User: The target is a DUF2267 domain-containing protein from Hyphomicrobiales.

Target sequence: MEELVQRVRRAVDVDGETAEAAIRAVFSFLNREGPEAEMAKLVAAIDGAEDYVGPPPDQDAVTLGGLGGLMGGGIMEILGALQGLGLDIGQIQVLGEEIFGFAREKVGAETTDRLVRGTPGLSQFL

Starting antibody Fv: VH: QVQLQESGAGLVKPSETLSLTCGVAGGSISKDSWSWIRQPPGKGLEWIGEIQLGEPPFYNPSLKSRVTISVDTSKSQFSLKLSSVTAADTAVYYCARLNYYSRGSDRFDYWGQGTLVTVSS VL: DIQMTQSPSILSASVGDRVTITCRASQSIGKFLAWYQQKPGKAPTLVIYDASKLASGVPSRFSGTESGTEFTLTISSLQPDDFATYYCQQAFDSPYTFGQGTKLEIK

In silico complex, binder last:
Amino acid sequence: MEELVQRVRRAVDVDGETAEAAIRAVFSFLNREGPEAEMAKLVAAIDGAEDYVGPPPDQDAVTLGGLGGLMGGGIMEILGALQGLGLDIGQIQVLGEEIFGFAREKVGAETTDRLVRGTPGLSQFL
Amino acid sequence: QVQLQESGAGLVKPSETLSLTCGVAGGSISKDSWSWIRQPPGKGLEWIGEIQLGEPPFYNPSLKSRVTISVDTSKSQFSLKLSSVTAADTAVYYCARLNYYSRGSDRFDYWGQGTLVTVSS
Amino acid sequence: DIQMTQSPSILSASVGDRVTITCRASQSIGKFLAWYQQKPGKAPTLVIYDASKLASGVPSRFSGTESGTEFTLTISSLQPDDFATYYCQQAFDSPYTFGQGTKLEIK
Repeated sequence: MEELVQRVRRAVDVDGETAEAAIRAVFSFLNREGPEAEMAKLVAAIDGAEDYVGPPPDQDAVTLGGLGGLMGGGIMEILGALQGLGLDIGQIQVLGEEIFGFAREKVGAETTDRLVRGTPGLSQFL
Repeated sequence: QVQLQESGAGLVKPSETLSLTCGVAGGSISKDSWSWIRQPPGKGLEWIGEIQLGEPPFYNPSLKSRVTISVDTSKSQFSLKLSSVTAADTAVYYCARLNYYSRGSDRFDYWGQGTLVTVSS
Repeated sequence: DIQMTQSPSILSASVGDRVTITCRASQSIGKFLAWYQQKPGKAPTLVIYDASKLASGVPSRFSGTESGTEFTLTISSLQPDDFATYYCQQAFDSPYTFGQGTKLEIK
């Protein structure tokens, strides 16, 4: 997981705390919304990834989580979370490219493609 | 609610191309993953491959060099072509929906009735 | 490819019996296993997914369990409609693979 954090820091041009928070938001989203078999393979292939799919940190997430549950989460929730971290649309696209490029290295192209295609709304950002 | 129906020639000569279509009713062909599965007489089931609209298909590696799956949204159909067939390709061919958007494992929750394709001289 | 091995190949039973069919995976597949029922001349129908979850419209007499790489399908009180061939399918890794089938026959 530390390797991915450094790749995101450089490619997205953000500090380490922002990089970790962004990766956690994406991994938590994939774990909630994505196909379970492919996500299980990804988490198993990356040391420390299991810590990134847990509950989000307790900040404004409790308020957003309550609202998100009523309004329907998914891709809009993750986009809002990433923008709340200060990422613009171009940075979000670079973030996705780095995360799923790393996933291809770890679990191969087919597993990664199945993960992306099986996660509602995700194909538009890659 | 989703209904699937296979159609195509039931007899194909060796070395020629097997061609089938699956009509999809009661659902949106653009939203799900659509599969072909075959069953040789008296034998088990073999997954051939799947397609999702706008994406490259996934194929069973054992068949990949001979198989093409495609979607026609205007007709609400997806199709199978299997080239260079032999007697070993004689089977009942099923189209099926791969449930991909619900939580849990990938599973085939709707199937067509199946169509027998015989490869014979 | 992940091999799925079913046992027994043929099972003879009477209405009202409790029956169990076993499927073993050649490697760990987690919970990612489905069971299908197939009657002669008909397409398979989904019975169980995620090893233990009942598909829509399936009677509660059907249940599934897992232990390591071993999976079971149980019918608690066999009905006439349950005589069929049953297939397991792993949904963990491509290509998706099926067991060879278990034919459940009337005794």

Expert: All structures and binding effects here are computed predictions, not experimental findings.

User: I'll number each chain sequentially, marking antibody residues H: or L: and leaving target residues unprefixed. H:Tyr100 hydrogen-bonds to the Arg114 backbone and lies against Arg114, Arg117 and Gly118, while L:Phe92 rests on Lys41 and makes a backbone hydrogen bond to it. Does the H:Y100Q, L:F92W variant bind less well than the start?

Expert: No, it is predicted to bind about as well, so the start remains the working design. H:Gln100 only grazes Gly118, while L:Trp92 keeps both Lys41 contacts and spreads onto Ala37 and Ala40. The larger ring may offset the lost tyrosine contacts.

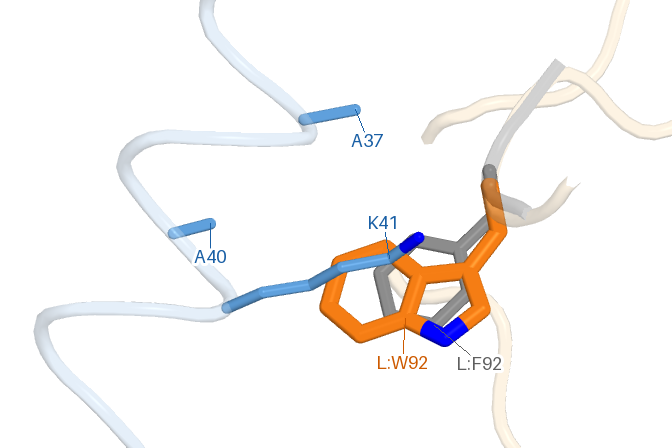
L:F92W beside Ala37, Ala40 and Lys41, with the old side chain gray, the new one orange and target residues blue. The close-ups each come from a single predicted structure, whose polar contacts are dashed; the text goes by what most predictions agree on, which may be fewer bonds.

User: H:Phe58 nestles against Glu110, Asp113, Arg114 and Arg117, whereas H:Gly104 just brushes Glu36 and L:Ala91 just brushes Ala37. How do H:F58I, H:G104S and L:A91M look for binding?

Expert: Poor; predicted binding deteriorates sharply, and no reliable complex emerges. Branched isoleucine may fail to cover the helix as a flat ring does, and methionine may crowd Ala37, but the effects cannot be separated.

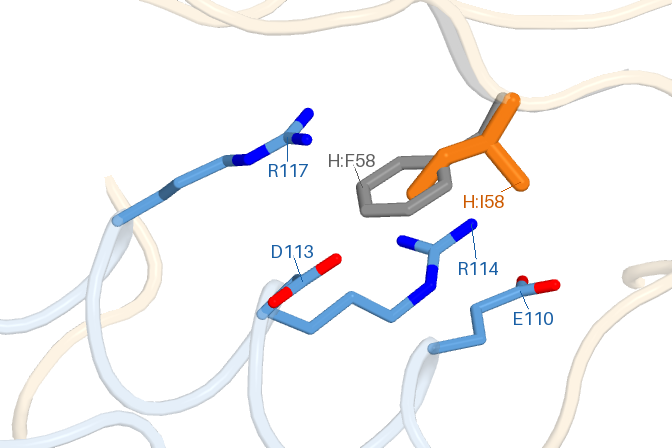
H:F58I laid onto the earlier design's pose, with Glu110, Asp113, Arg114 and Arg117.

User: H:Phe58 and H:Tyr100 both lean on Arg114 and Arg117. How would H:F58Y with H:Y100V change engagement with the target?

Expert: They greatly weaken modelled engagement, leaving the new contacts uncertain. Tyrosine adds a hydroxyl that may not fit at H:58, while valine may be too short at H:100 to reach the Arg114 backbone or cover the helix.

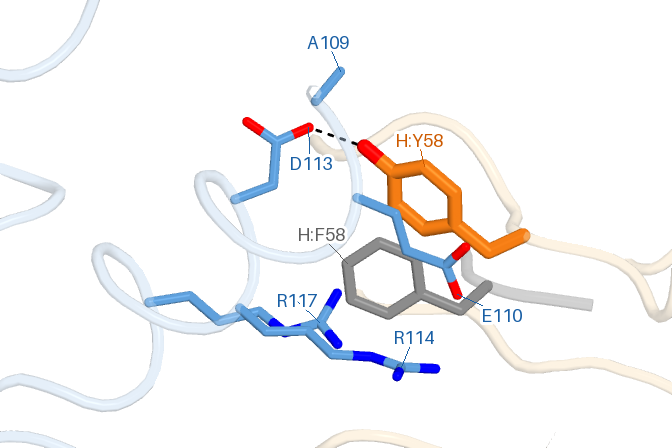
H:F58Y with Glu110, Asp113, Arg114 and Arg117.

User: L:Lys31 forms a salt bridge with Glu36, and H:Phe58 covers the helix from Glu110 to Arg117. What happens to binding when the antibody carries H:F58L and L:K31S?

Expert: Binding is expected to deteriorate severely, and the antibody cannot be placed with confidence. Leucine is hydrophobic but lacks an aromatic face for the arginines, and serine has no charge to pair with Glu36. Either loss could matter.

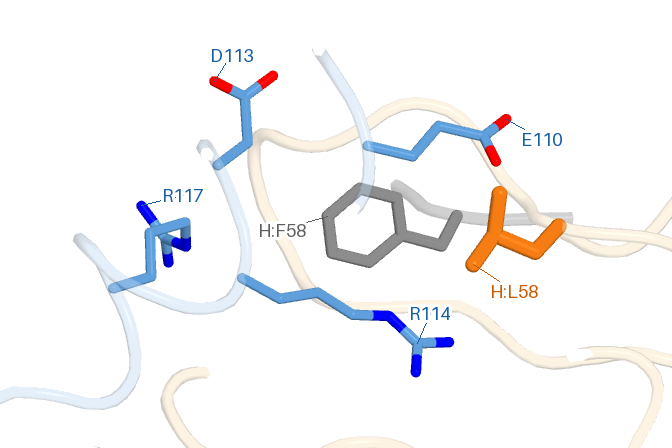
H:F58L among Glu110, Asp113, Arg114 and Arg117.

User: H:Gln52 hardly reaches Arg117, which H:Tyr100 contacts along with Arg114 and Gly118. Does the H:Q52F, H:Y100F variant bind less well than the working design?

Expert: Yes, far less well in the prediction, with no dependable pose. H:Phe100 lacks the hydroxyl for bonding to Arg114, but the first variant loses that bond too and holds level. That casts some suspicion on the bulky ring at H:52.

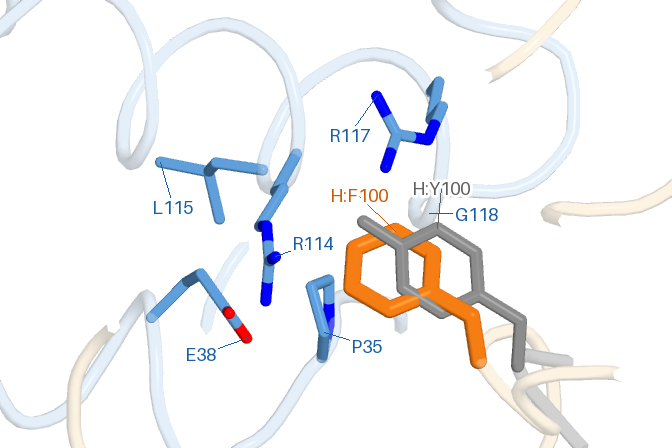
H:Y100F near Pro35, Arg114, Arg117 and Gly118.

User: H:Arg103 hydrogen-bonds to the backbones of Arg32 and Gly34 and lies along Glu36 in a salt bridge. H:Phe58 and H:Tyr100 flank Arg114 and Arg117. How do H:F58Y, H:Y100W and H:R103N look?

Expert: Poor; computed binding falls steeply, and the contacts are unresolved. Asparagine gives up both reach and positive charge, while the two enlarged aromatics may crowd the target's arginines.

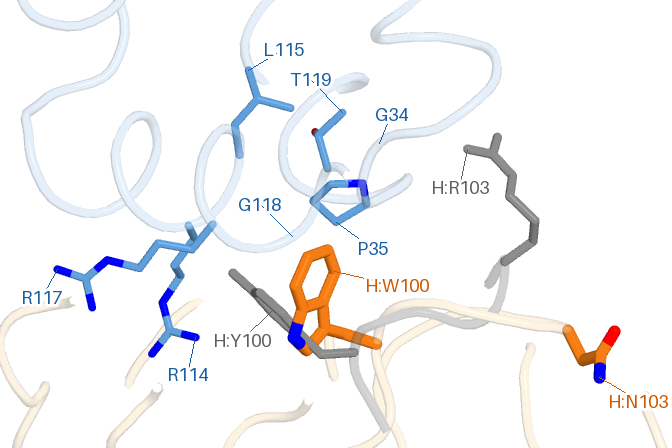
H:Y100W and H:R103N laid onto the earlier design's pose, with Gly34, Pro35, Arg114, Arg117 and Gly118.

User: H:Glu55 lies against Arg117 in a salt bridge, and L:Tyr96 both touches and hydrogen-bonds to Arg114. How would H:E55I with L:Y96K change engagement?

Expert: They weaken predicted engagement greatly, and no convincing arrangement appears. Electrostatics is a plausible reason: Arg117 loses an acidic partner, and Arg114 would face a lysine of its own charge.

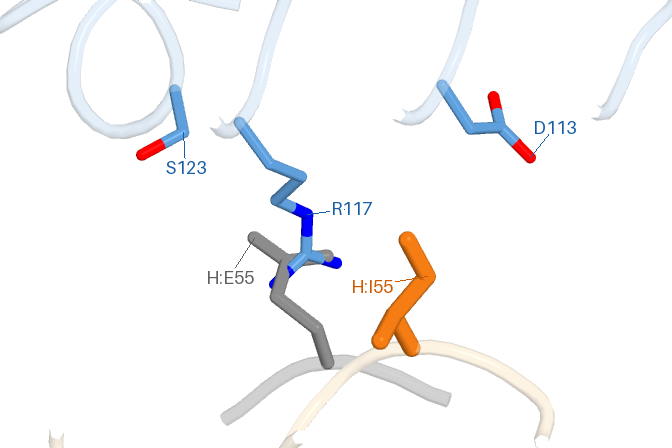
H:E55I with Asp113, Arg117 and Ser123.

User: Lys41 is held by packing and a backbone hydrogen bond from L:Phe92, plus a salt bridge from L:Asp93. H:Glu55 pairs with Arg117. What happens to binding with H:E55Y, L:F92N and L:D93I?

Expert: It probably deteriorates a great deal, and the predicted pose is unreliable. Removing two acids and the ring beside Lys41 likely leaves both basic target residues poorly matched.

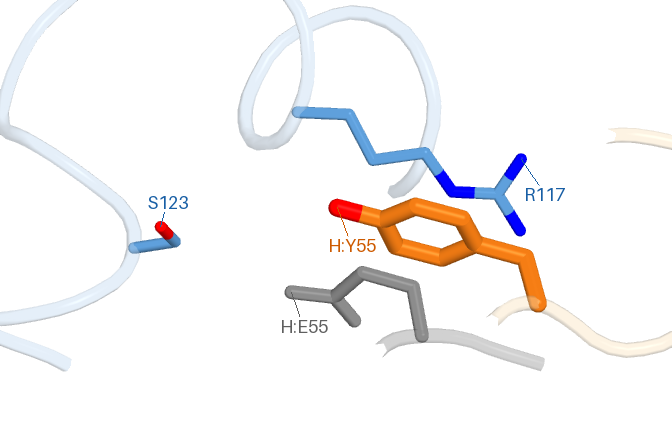
H:E55Y beside Arg117 and Ser123.

User: L:Phe32 sits over Glu36, Ala37 and Ala40. L:Ala91 skims Ala37, and H:Gln52 skims Arg117. Does the H:Q52Y, L:F32W, L:A91S variant bind less well than the working design?

Expert: Yes, predicted binding is much weaker, with no trustworthy contacts to inspect. All three side chains grow, so crowding is possible, especially where the target's small alanines allow a close approach.

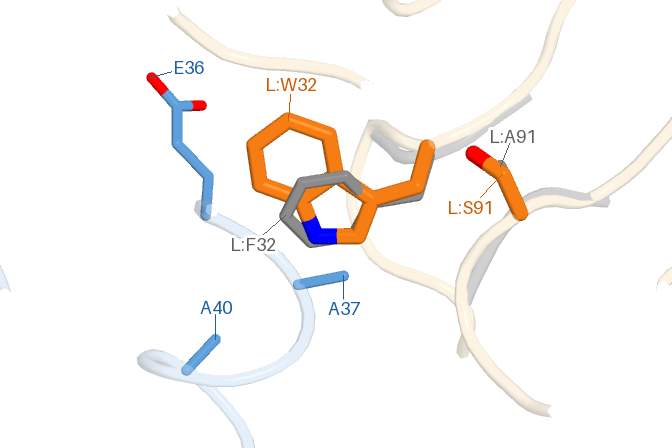
L:F32W and L:A91S laid onto the earlier design's pose, with Glu36, Ala37 and Ala40.

User: H:Tyr100 and L:Tyr96 each give Arg114 packing and a hydrogen bond, and L:Phe92 holds Lys41. How do H:Y100Q, L:F92D and L:Y96F look for binding?

Expert: Poor; modelled binding drops heavily, without a settled pose, so the start is still the working design. Since H:Y100Q is tolerated alongside L:F92W, the missing ring at L:92 or hydroxyl at L:96 may be responsible. The tryptophan could, however, be masking a cost of glutamine.

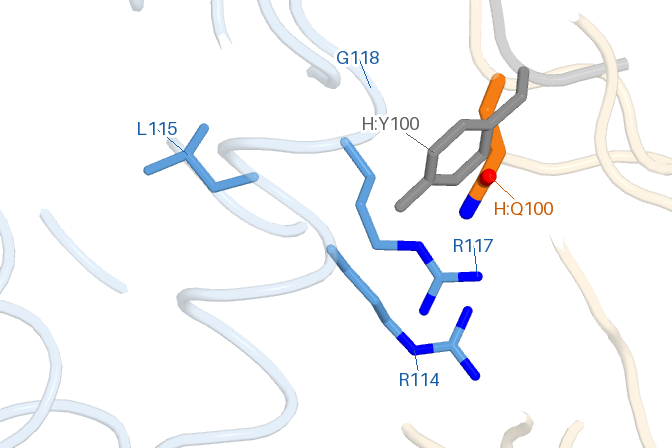
H:Y100Q with Arg114, Leu115, Arg117 and Gly118.

User: H:Ser33 and H:Ser102 have no lasting target contact, and H:Gly104 only grazes Glu36. How would H:S33F, H:S102G and H:G104S change engagement?

Expert: They strengthen predicted engagement, and this variant becomes the working design. H:Phe33 rests on Arg117, while H:Gly102 and H:Ser104 form backbone-to-backbone hydrogen bonds with Gly118 and Glu36, respectively. H:Tyr101 now meets Gly118 and Pro120. H:Tyr100 gains Pro35 but loses its Arg117 packing and its bond to the Arg114 backbone.

Glycine's flexibility may let CDR-H3 settle closer, and an aromatic face suits arginine, though no single mutation can take the credit. H:G104S also appears in the much weaker H:F58I, L:A91M variant, which points to those two mutations as the likelier problem there.

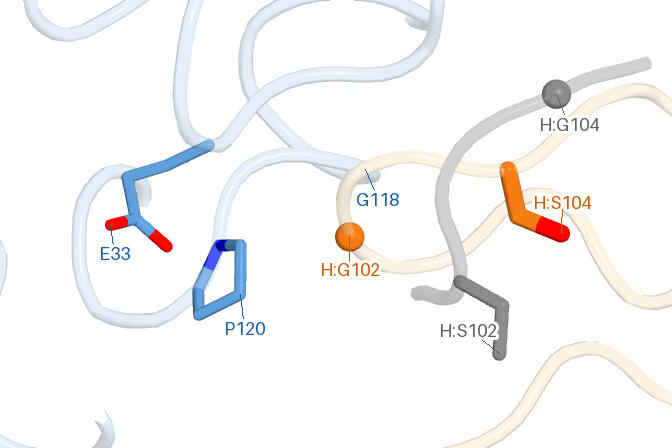
H:S102G and H:G104S with Glu33, Gly118 and Pro120, the old binder laid onto the new pose.

User: H:Tyr100 now touches Pro35, Arg114 and Gly118, and H:Glu55 still pairs with Arg117. What happens to binding when this design carries H:E55R and H:Y100R?

Expert: Binding is expected to deteriorate drastically, so neither is kept. No credible complex forms, plausibly because a salt bridge disappears and two new positive charges confront Arg114 and Arg117.

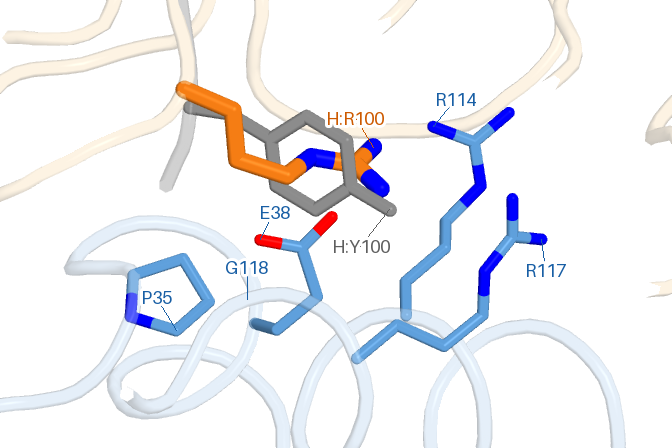
H:Y100R near Pro35, Glu38, Arg114 and Arg117.

User: H:Arg103 now contacts the target's Arg32, Glu36 and Pro57, with a salt bridge to Glu36 and a backbone-to-backbone bond to Glu33. H:Tyr100 lies among Pro35, Arg114 and Gly118. Does the H:Y100H, H:R103K variant bind less well than the working design?

Expert: No, it is predicted to bind far better and becomes the working design. H:His100 packs against Pro35 and Arg114 and restores the hydrogen bond to the Arg114 backbone. H:Lys103 keeps the salt bridge and the Glu33 bond, lies along Arg32, Glu33 and Glu36, and adds a hydrogen bond to the Asn31 backbone.

The smaller ring may position its donor better in the resettled loop, and slender lysine may reach a carbonyl more easily than arginine. Their separate shares are unknown.

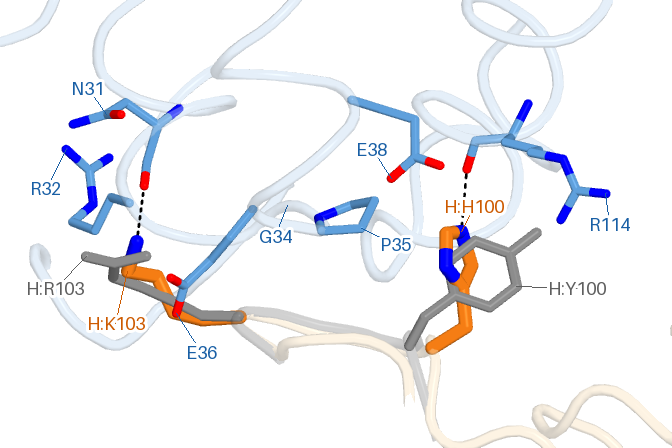
H:R103K and H:Y100H with Asn31, Arg32, Pro35, Glu36 and Arg114.

User: The H:Pro56 backbone hydrogen-bonds to Arg117, the H:Ser104 backbone bonds to that of Glu36, and H:Ser105 scarcely meets Glu36. How do H:P56F, H:S104D and H:S105Q look?

Expert: Poor; computed binding is much worse, and the working design stays. H:Phe56 retains the backbone bond, H:Gln105 lies against Pro35 and Glu36, and H:Tyr101 gains a bond to the Gly121 backbone. However, H:Asp104 has no stable contact, H:His100 loses its Arg114 packing, and H:Lys103 loses its Arg32 packing and Glu33 bond. Repulsion between the aspartate and Glu36 may displace the loop, costing more than the new contacts return.

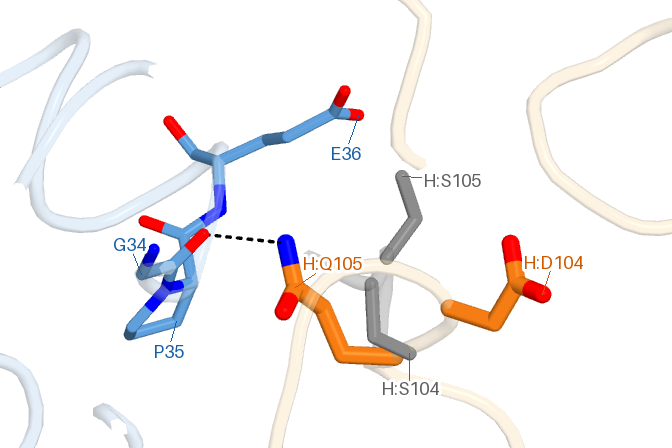
H:S105Q and H:S104D beside Gly34, Pro35 and Glu36.

User: L:Ser94 hydrogen-bonds to Glu110 and Arg114, and H:Glu55 forms its salt bridge with Arg117. How would H:E55V with L:S94R change engagement?

Expert: They severely weaken modelled engagement, leaving the pose in doubt, and are not carried forward. Arginine could in principle pair with Glu110, but it would bring bulk and positive charge beside Arg114. Valine also forfeits the salt bridge.

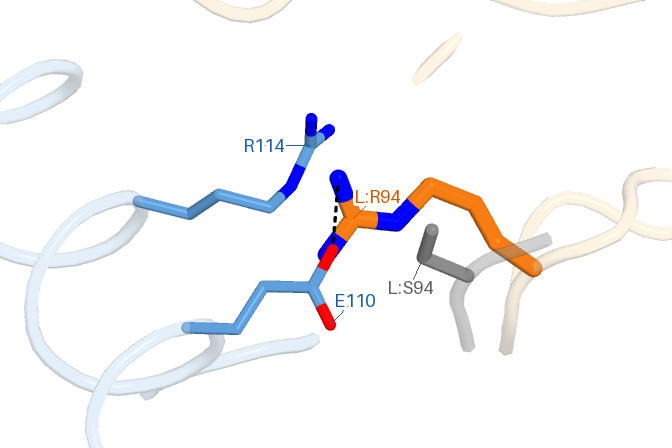
L:S94R with Glu110 and Arg114.

User: H:Gln52 now hydrogen-bonds to the Arg117 backbone, H:Tyr101 covers Gly118 and Pro120, and H:Gly102 bonds backbone to backbone with Gly118. What happens to binding with H:Q52R, H:Y101V and H:G102N?

Expert: Predicted binding deteriorates greatly, with no clear placement, so the working design stands. Arg117 may repel the new arginine, valine offers less surface to Pro120, and asparagine may resist a loop shape that glycine allows.

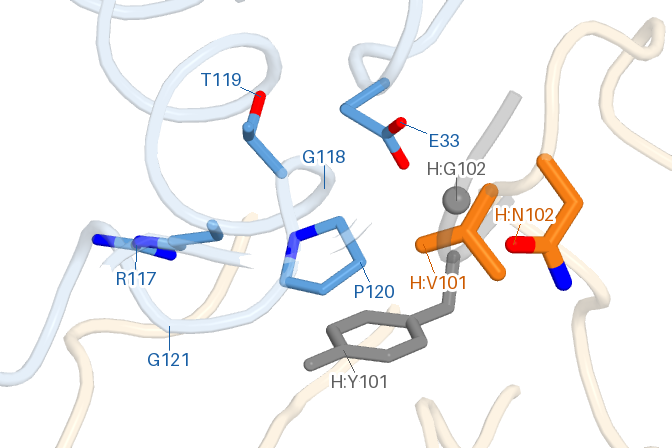
H:G102N and H:Y101V near Glu33, Arg117, Gly118 and Pro120.

User: Which design comes out best overall?

Expert: The one carrying H:S33F, H:Y100H, H:S102G, H:R103K and H:G104S, with the light chain unchanged. It is predicted to bind far better than the start, through a confidently modelled interface.

Final sequence: VH: QVQLQESGAGLVKPSETLSLTCGVAGGSISKDFWSWIRQPPGKGLEWIGEIQLGEPPFYNPSLKSRVTISVDTSKSQFSLKLSSVTAADTAVYYCARLNHYGKSSDRFDYWGQGTLVTVSS VL: DIQMTQSPSILSASVGDRVTITCRASQSIGKFLAWYQQKPGKAPTLVIYDASKLASGVPSRFSGTESGTEFTLTISSLQPDDFATYYCQQAFDSPYTFGQGTKLEIK

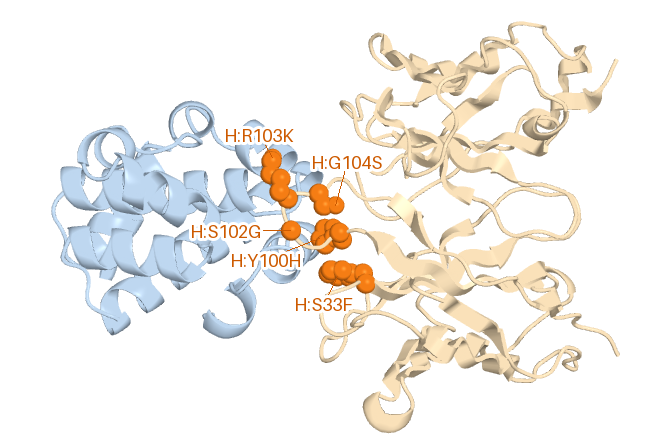
The whole final complex, with the target pale blue, the binder pale orange and side chains that differ from the start as orange spheres.

User: What does this target want from a binder?

Expert: Around Arg114 and Arg117, the predictions favor acids at H:50 and H:55, phenylalanines at H:33 and H:58, and hydrogen bonds from H:Gln52, L:Ser94 and L:Tyr96. In CDR-H3 they favor a close fit to the target's backbone: a compact donor ring in H:His100, an aromatic H:Tyr101, small H:Gly102 and H:Ser104, and H:Lys103 reaching Asn31 and Glu36. Along the helix from Glu36 to Lys41, L:Lys31 and L:Asp93 supply complementary charges, while L:Phe32 and an aromatic at L:92 provide packing.

The predictions disfavor positive charge near Arg114 and Arg117, an acid at H:104, and the replacements tried for H:Gln52, H:Glu55 and H:Phe58. Every variant combines mutations, so these preferences for individual positions remain inferences.